The target is an ArsR family transcriptional regulator from Chryseolinea.

Target sequence: MNFENLITNDRRRKIFDAVMSQPGPFTIKQILSSAPDEGFNYYMVRELLQALTYRGFLTEESIRTNKAKGGRPTTLYILSKASR

Starting nanobody, numbered sequentially rather than by an antibody scheme: QVQLAESGGGLVQPGGSLRLSCSASGGSGPILIMGWYRQAPGKQRELVASIFITGPVRTNYADSVKGRFTISRDNVEKRVYLEMNNLKPEDTAVYYCNAFAFFSDYWGQGTQVTVSS

In silico complex, binder last:
Amino acid sequence: MNFENLITNDRRRKIFDAVMSQPGPFTIKQILSSAPDEGFNYYMVRELLQALTYRGFLTEESIRTNKAKGGRPTTLYILSKASR
Amino acid sequence: QVQLAESGGGLVQPGGSLRLSCSASGGSGPILIMGWYRQAPGKQRELVASIFITGPVRTNYADSVKGRFTISRDNVEKRVYLEMNNLKPEDTAVYYCNAFAFFSDYWGQGTQVTVSS
Repeated sequence: MNFENLITNDRRRKIFDAVMSQPGPFTIKQILSSAPDEGFNYYMVRELLQALTYRGFLTEESIRTNKAKGGRPTTLYILSKASR
Repeated sequence: QVQLAESGGGLVQPGGSLRLSCSASGGSGPILIMGWYRQAPGKQRELVASIFITGPVRTNYADSVKGRFTISRDNVEKRVYLEMNNLKPEDTAVYYCNAFAFFSDYWGQGTQVTVSS
């Protein structure tokens, strides 16, 4: 495995760990902000979250963060509880 | 590229049991999630069960199989199993092993499970 592949695989593992350590509902931007030095990008995070959602480990909610006027909905992700 | 090999399918009467096995080989990085999907004639492929391969064990099941099917892993042998108990005719399908690695899905060839009296 070349050096670039090792870095990418390490980043994917770290994104997975960051997602799984969330104490409550979260957004993609919150994951990106939680480890700014790790080189996470929006696309890598979204792909993992979609894979987890498809497999039933996450649920998604649309929320509006600006209640005073029509803003765009934000996707909020909620982890299913861990099983043994 | 990850290669998956399923085994354990067959013909069984209602109320019977089968154990599917899937081995993973090849690939140059971690498999994050494995699972079992099934496709009955004329239907879309559907999730049956998923399990985390890396990190703490987490599992998910389709509602239709909860309490009857159990997914498990053996990370040393790079295998996952699906124990299917109290089988019903509606469980008849081709069962596929899936692995999620490197933002890609890898699929086995499928194994037929037939539940018929």

All structures and outcomes here are computational predictions, with each effect on binding judged by a computed interface score rather than measured in an experiment.

The first candidate carried Asn98→Tyr in CDR3, where the asparagine formed a hydrogen bond with target Arg55. The calculation disfavored it. The variant could not be placed reliably on the target, but a bulky ring was probably a poor substitute for the short polar amide.

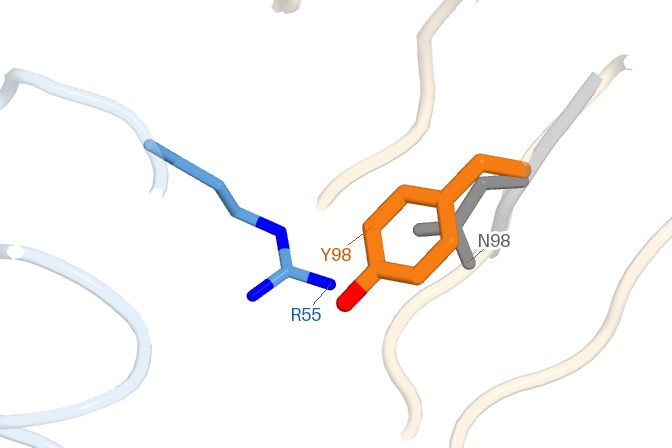
Asn98→Tyr overlaid on the lead's pose near target Arg55, with the old side chain in gray, the new one in orange and the target in blue. Each close-up shows one of several predicted models, with close polar atoms joined by dashes; the discussion ignores those that don't recur across predictions.

Arg58→Pro replaced a CDR2 residue that lay against target Met20 and Ala82 and hydrogen-bonded to the backbone of Ser80. The result was a predicted loss. Proline kept only the Ala82 contact, and binder Thr54 parted from target Phe16. Proline's short reach or its constraint on the backbone may have been responsible.

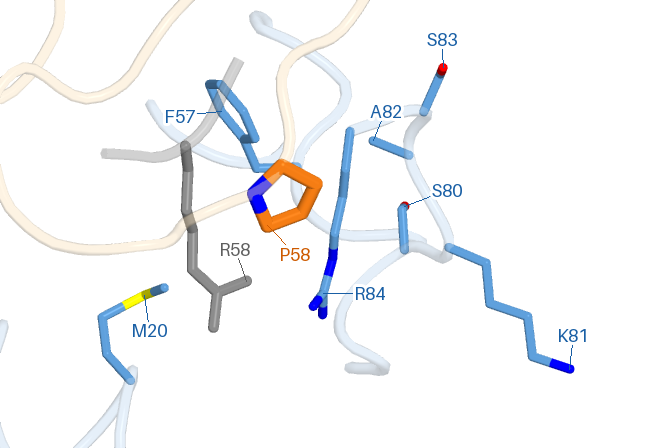
Arg58→Pro with target Met20, Phe57 and Ser80 through Arg84.

Ser50→Tyr enlarged a CDR2 residue that rested against target Phe57. This was predicted to weaken binding greatly. No dependable model of the complex emerged, though the space occupied by serine was plausibly too small for an aromatic ring.

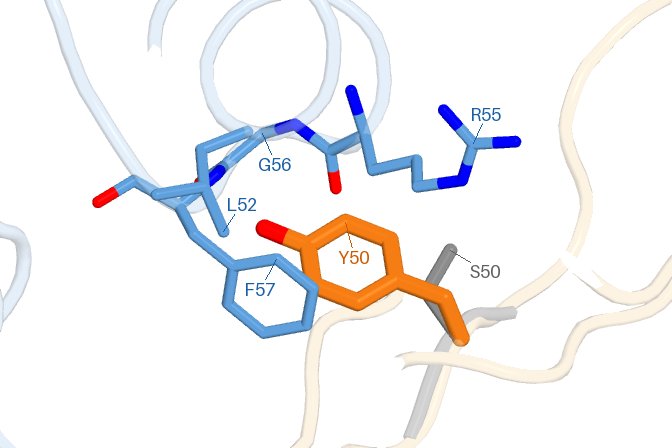
Ser50→Tyr overlaid on the lead's pose, with target Leu52, Arg55, Gly56 and Phe57.

In CDR1, Gly29→Lys added a side chain where glycine only grazed target Asn9. The score was essentially unchanged. The lysine sat near the like charge of target Arg12, and binder Phe103 lost contact with that arginine, apparently at little net cost. Glycine was retained.

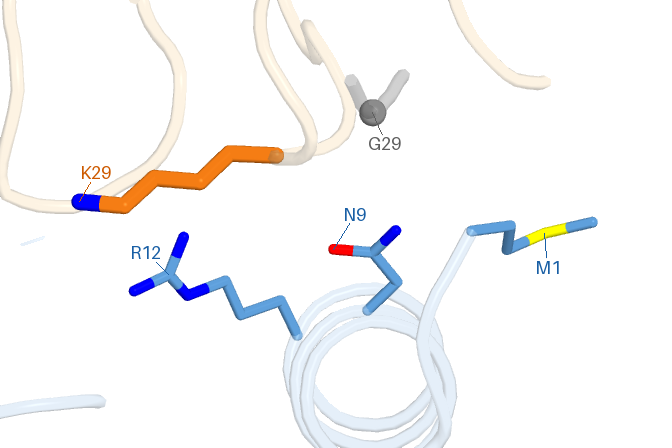
Gly29→Lys with target Met1, Asn9 and Arg12.

Phe103→Ile removed a CDR3 ring that touched target Arg12, Met44 and Glu47. The calculation was indifferent, and the current lead stood. Isoleucine reached only Arg12, which suggested that phenylalanine's other contacts contributed little.

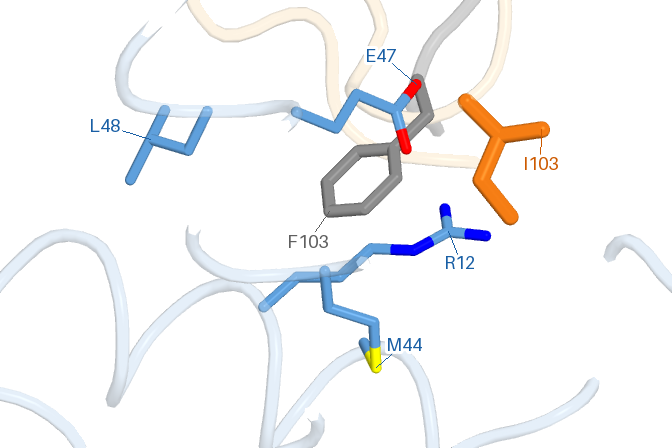
Phe103→Ile with target Arg12, Met44, Glu47 and Leu48.

Asp105→Thr altered the CDR3 residue that formed a salt bridge with target Arg55. A large predicted loss followed, and the binding geometry became uncertain. Neutral threonine cannot pair with arginine's charge, so the missing salt bridge was the likely cause.

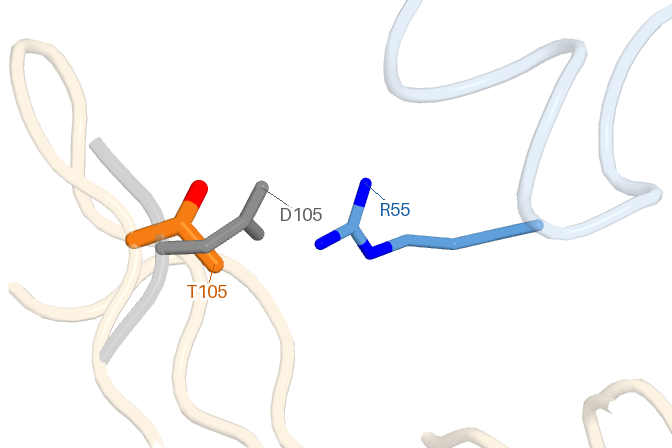
Asp105→Thr overlaid on the lead's pose beside target Arg55.

Ile33→Leu moved the branch point of a CDR1 side chain lying against target Arg55. It scored about level with the current lead and was not kept. Leucine also reached target Ala51 and Leu52, while binder Ser50 came to rest against Arg55 and hydrogen-bonded to its backbone. These added contacts brought no clear predicted benefit.

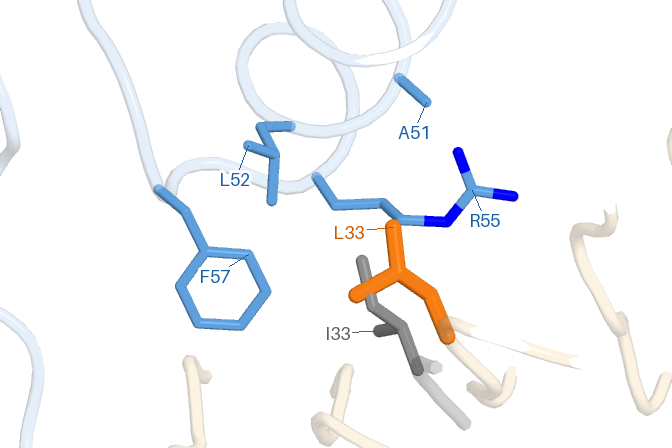
Ile33→Leu with target Ala51, Leu52, Arg55 and Phe57.

Phe103→Trp put a larger ring where phenylalanine met target Arg12, Met44 and Glu47. The calculation favored this candidate, and it became the current lead. Tryptophan kept those neighbors, added target Ile15 and Leu48, and hydrogen-bonded to the backbone of Met44. The indole probably helped by filling more of this helical surface and supplying a donor that both phenylalanine and isoleucine lack.

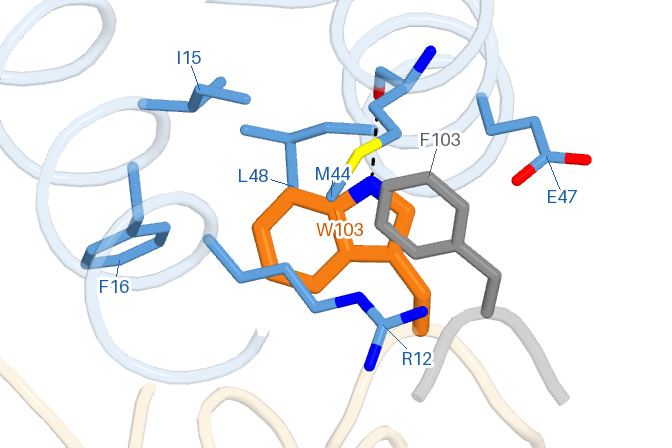
Phe103→Trp with target Arg12, Ile15, Phe16, Met44, Glu47 and Leu48.

On that background, Leu32→Val shortened a CDR1 side chain touching target Phe16. The replacement was expected to hurt binding. Valine still met Phe16, but binder Trp103 lost target Ile15. Contacts gained elsewhere, including binder Ile33 with target Phe57, apparently did not compensate for a looser fit.

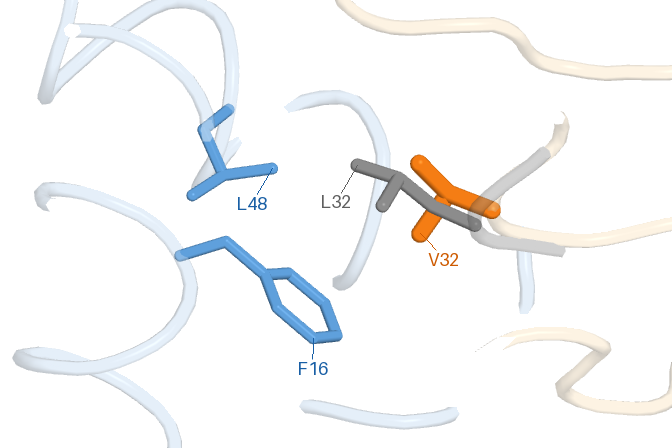
Leu32→Val with target Phe16 and Leu48.

Phe102→Asp exchanged a CDR3 ring, which in the current lead touched target Asn9, for a small acid. This gave a predicted gain and was carried forward with Trp103. Aspartate formed a salt bridge with target Arg12 and hydrogen-bonded to it through its own backbone, while binder Thr54 reached target Arg13. A negative charge probably suited this arginine-bearing helix better than a hydrophobic ring did.

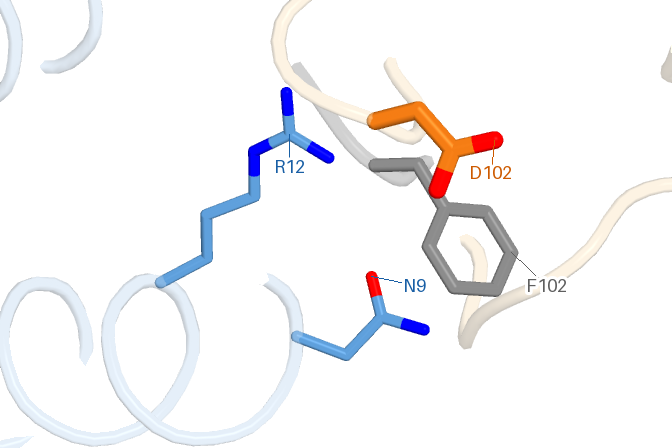
Phe102→Asp with target Asn9 and Arg12.

Asn98→Arg again replaced the amide that hydrogen-bonded to target Arg55. The candidate was far inferior by the score, and its placement was unresolved. Like tyrosine, arginine may have been too large, with the further drawback of bringing positive charge toward Arg55.

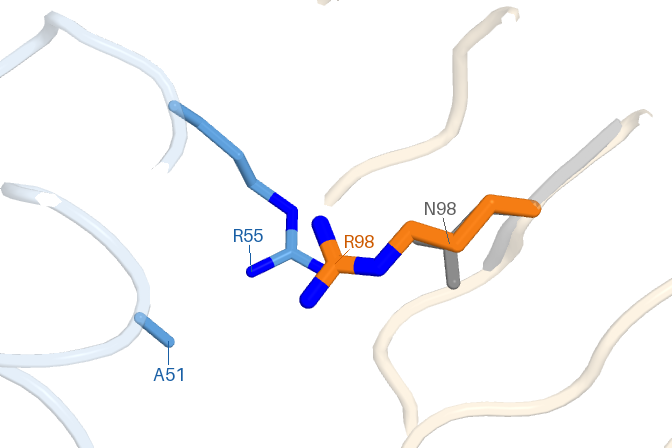
Asn98→Arg overlaid on the lead's pose, with target Ala51 and Arg55.

Leu32→Ile substituted an isomer for the leucine beside target Phe16. The predicted effect was neutral, so leucine stayed. Isoleucine held the Phe16 contact and binder Ile33 gained target Phe57, although the salt bridge from binder Asp102 disappeared. Compared with valine, the extra carbon may have preserved the fit.

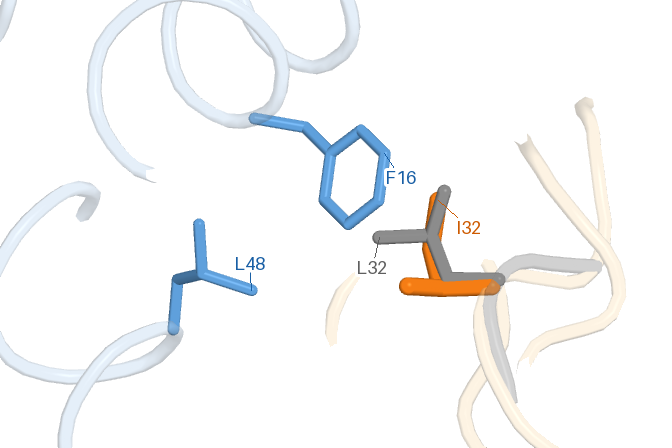
Leu32→Ile with target Phe16 and Leu48.

Phe100→Leu replaced the CDR3 ring lying against target Ala51 and Arg55. It was strongly disfavored by the calculation. Leucine touched both residues, but elsewhere binder Phe52 lost target Leu52, binder Arg58 lost target Met20, and binder Asp102 lost its salt bridge, while CDR1 gained contacts. The flat ring, well suited to lying against arginine, may have helped seat the whole nanobody.

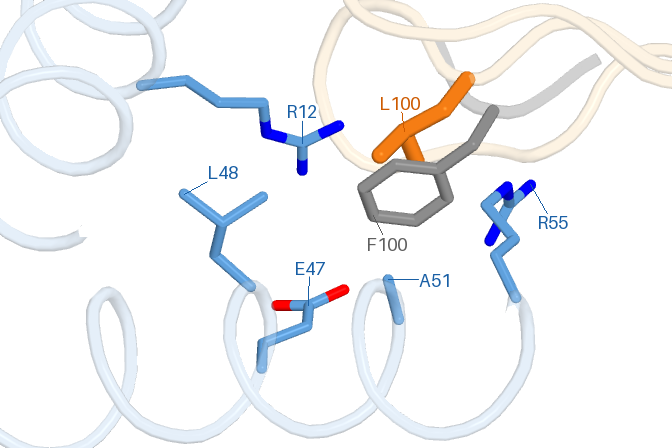
Phe100→Leu with target Arg12, Glu47, Leu48, Ala51 and Arg55.

Leu32→Lys introduced a charge where leucine contacted target Phe16. Predicted binding hardly changed, and the replacement was not adopted. Lysine still met Phe16, presumably through its long hydrocarbon stem. Binder Thr54 lost target Arg13, and the salt bridge between binder Asp102 and target Arg12 opened.

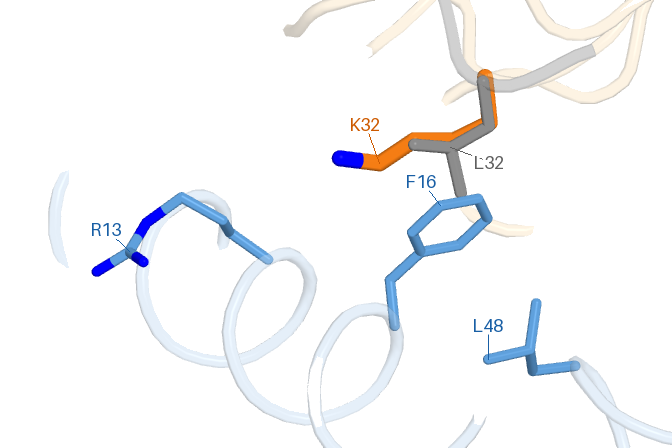
Leu32→Lys with target Arg13, Phe16 and Leu48.

Arg58→Leu removed the charge from a residue then touching target Met20 and Ala82. The score was comparable, leaving the current lead in place. Leucine met target Phe57 and binder Pro56 picked up Met20, while binder Thr54 lost target Arg13 and binder Asp102 its salt bridge. The earlier predicted loss with proline therefore seemed to involve more than the absence of arginine.

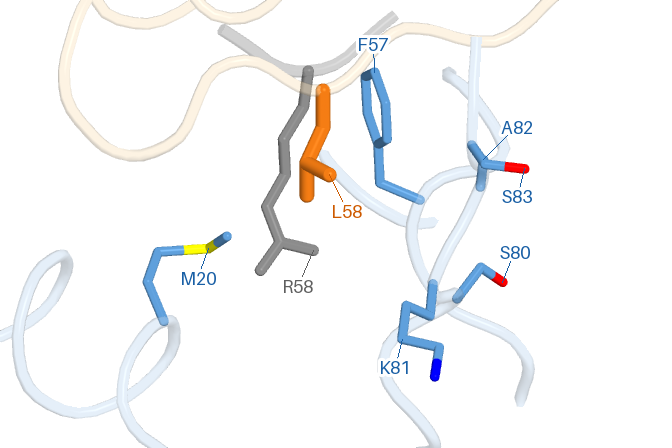
Arg58→Leu with target Met20, Phe57 and Ser80 through Ser83.

Phe52→Ile changed a CDR2 residue set among target Phe16, Met20, Leu52 and Phe57. It was predicted to strengthen binding and joined the current lead. Isoleucine kept all these contacts except Leu52, which binder Ile33 took over. Binder Ser50 gained a hydrogen bond to the backbone of target Arg55, and binder Arg58 reached Phe57. The smaller hydrophobic side chain may have let its neighbors settle closer.

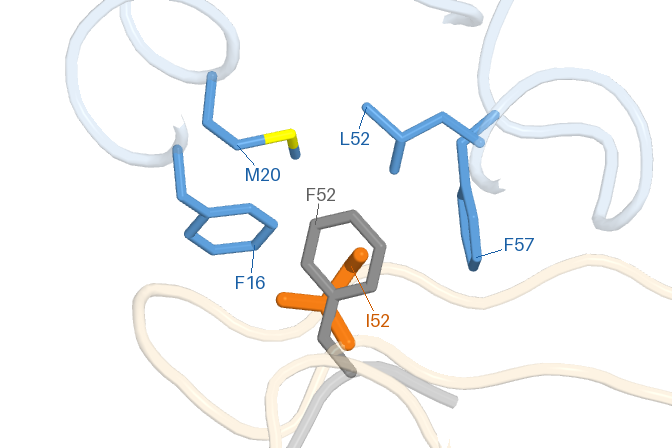
Phe52→Ile with target Phe16, Met20, Leu52 and Phe57.

Asp102→Glu lengthened an acid that by now only brushed target Asn9 and Arg12. The calculation showed no real preference, and aspartate remained. Glutamate made only marginal contact with Arg12, consistent with a site where general charge mattered more than exact geometry.

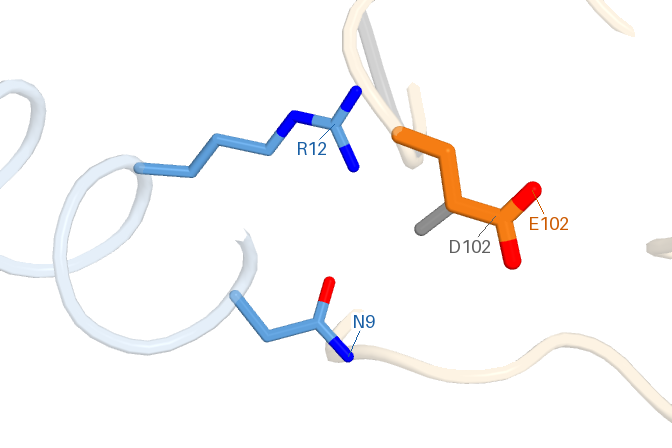
Asp102→Glu with target Asn9 and Arg12.

The best design overall combined Phe52→Ile/Phe102→Asp/Phe103→Trp. It was far superior to the starting nanobody by the score, and its interface was modelled with confidence.

Final sequence: QVQLAESGGGLVQPGGSLRLSCSASGGSGPILIMGWYRQAPGKQRELVASIIITGPVRTNYADSVKGRFTISRDNVEKRVYLEMNNLKPEDTAVYYCNAFADWSDYWGQGTQVTVSS

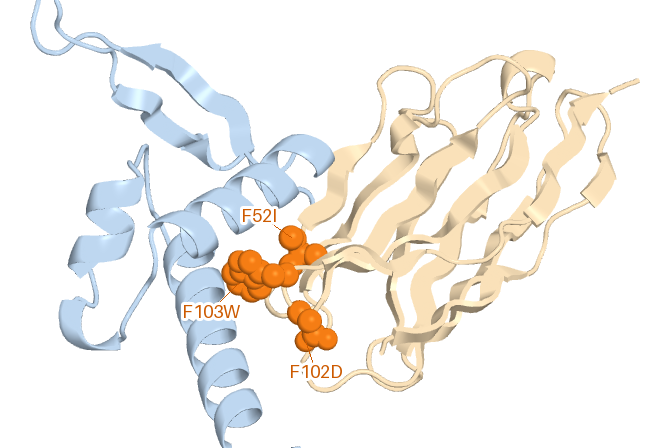
The final complex, with the target in pale blue, the binder in pale orange and the side chains of Phe52→Ile/Phe102→Asp/Phe103→Trp as orange spheres.

Taken together, the predictions favored a binder that surrounded target Arg55 with an acid at position 105, a small hydrogen-bonding residue at 98 and an aromatic ring at 100. Against the hydrophobic patch of target Phe16, Met20 and Phe57, they favored a small residue at binder position 50, isoleucine over phenylalanine at 52, and something larger than valine at 32. Tryptophan was preferred at 103, where it could both pack broadly and bond to the target's backbone. An acid suited position 102 near target Arg12, although its salt bridge came and went without a consistent effect on the score.

Binder positions 29, 33 and 58 each tolerated a replacement without clear predicted benefit. The calculations argued against bulky residues at 50 or 98, proline at 58, valine at 32, and giving up either the ring at 100 or the charge at 105.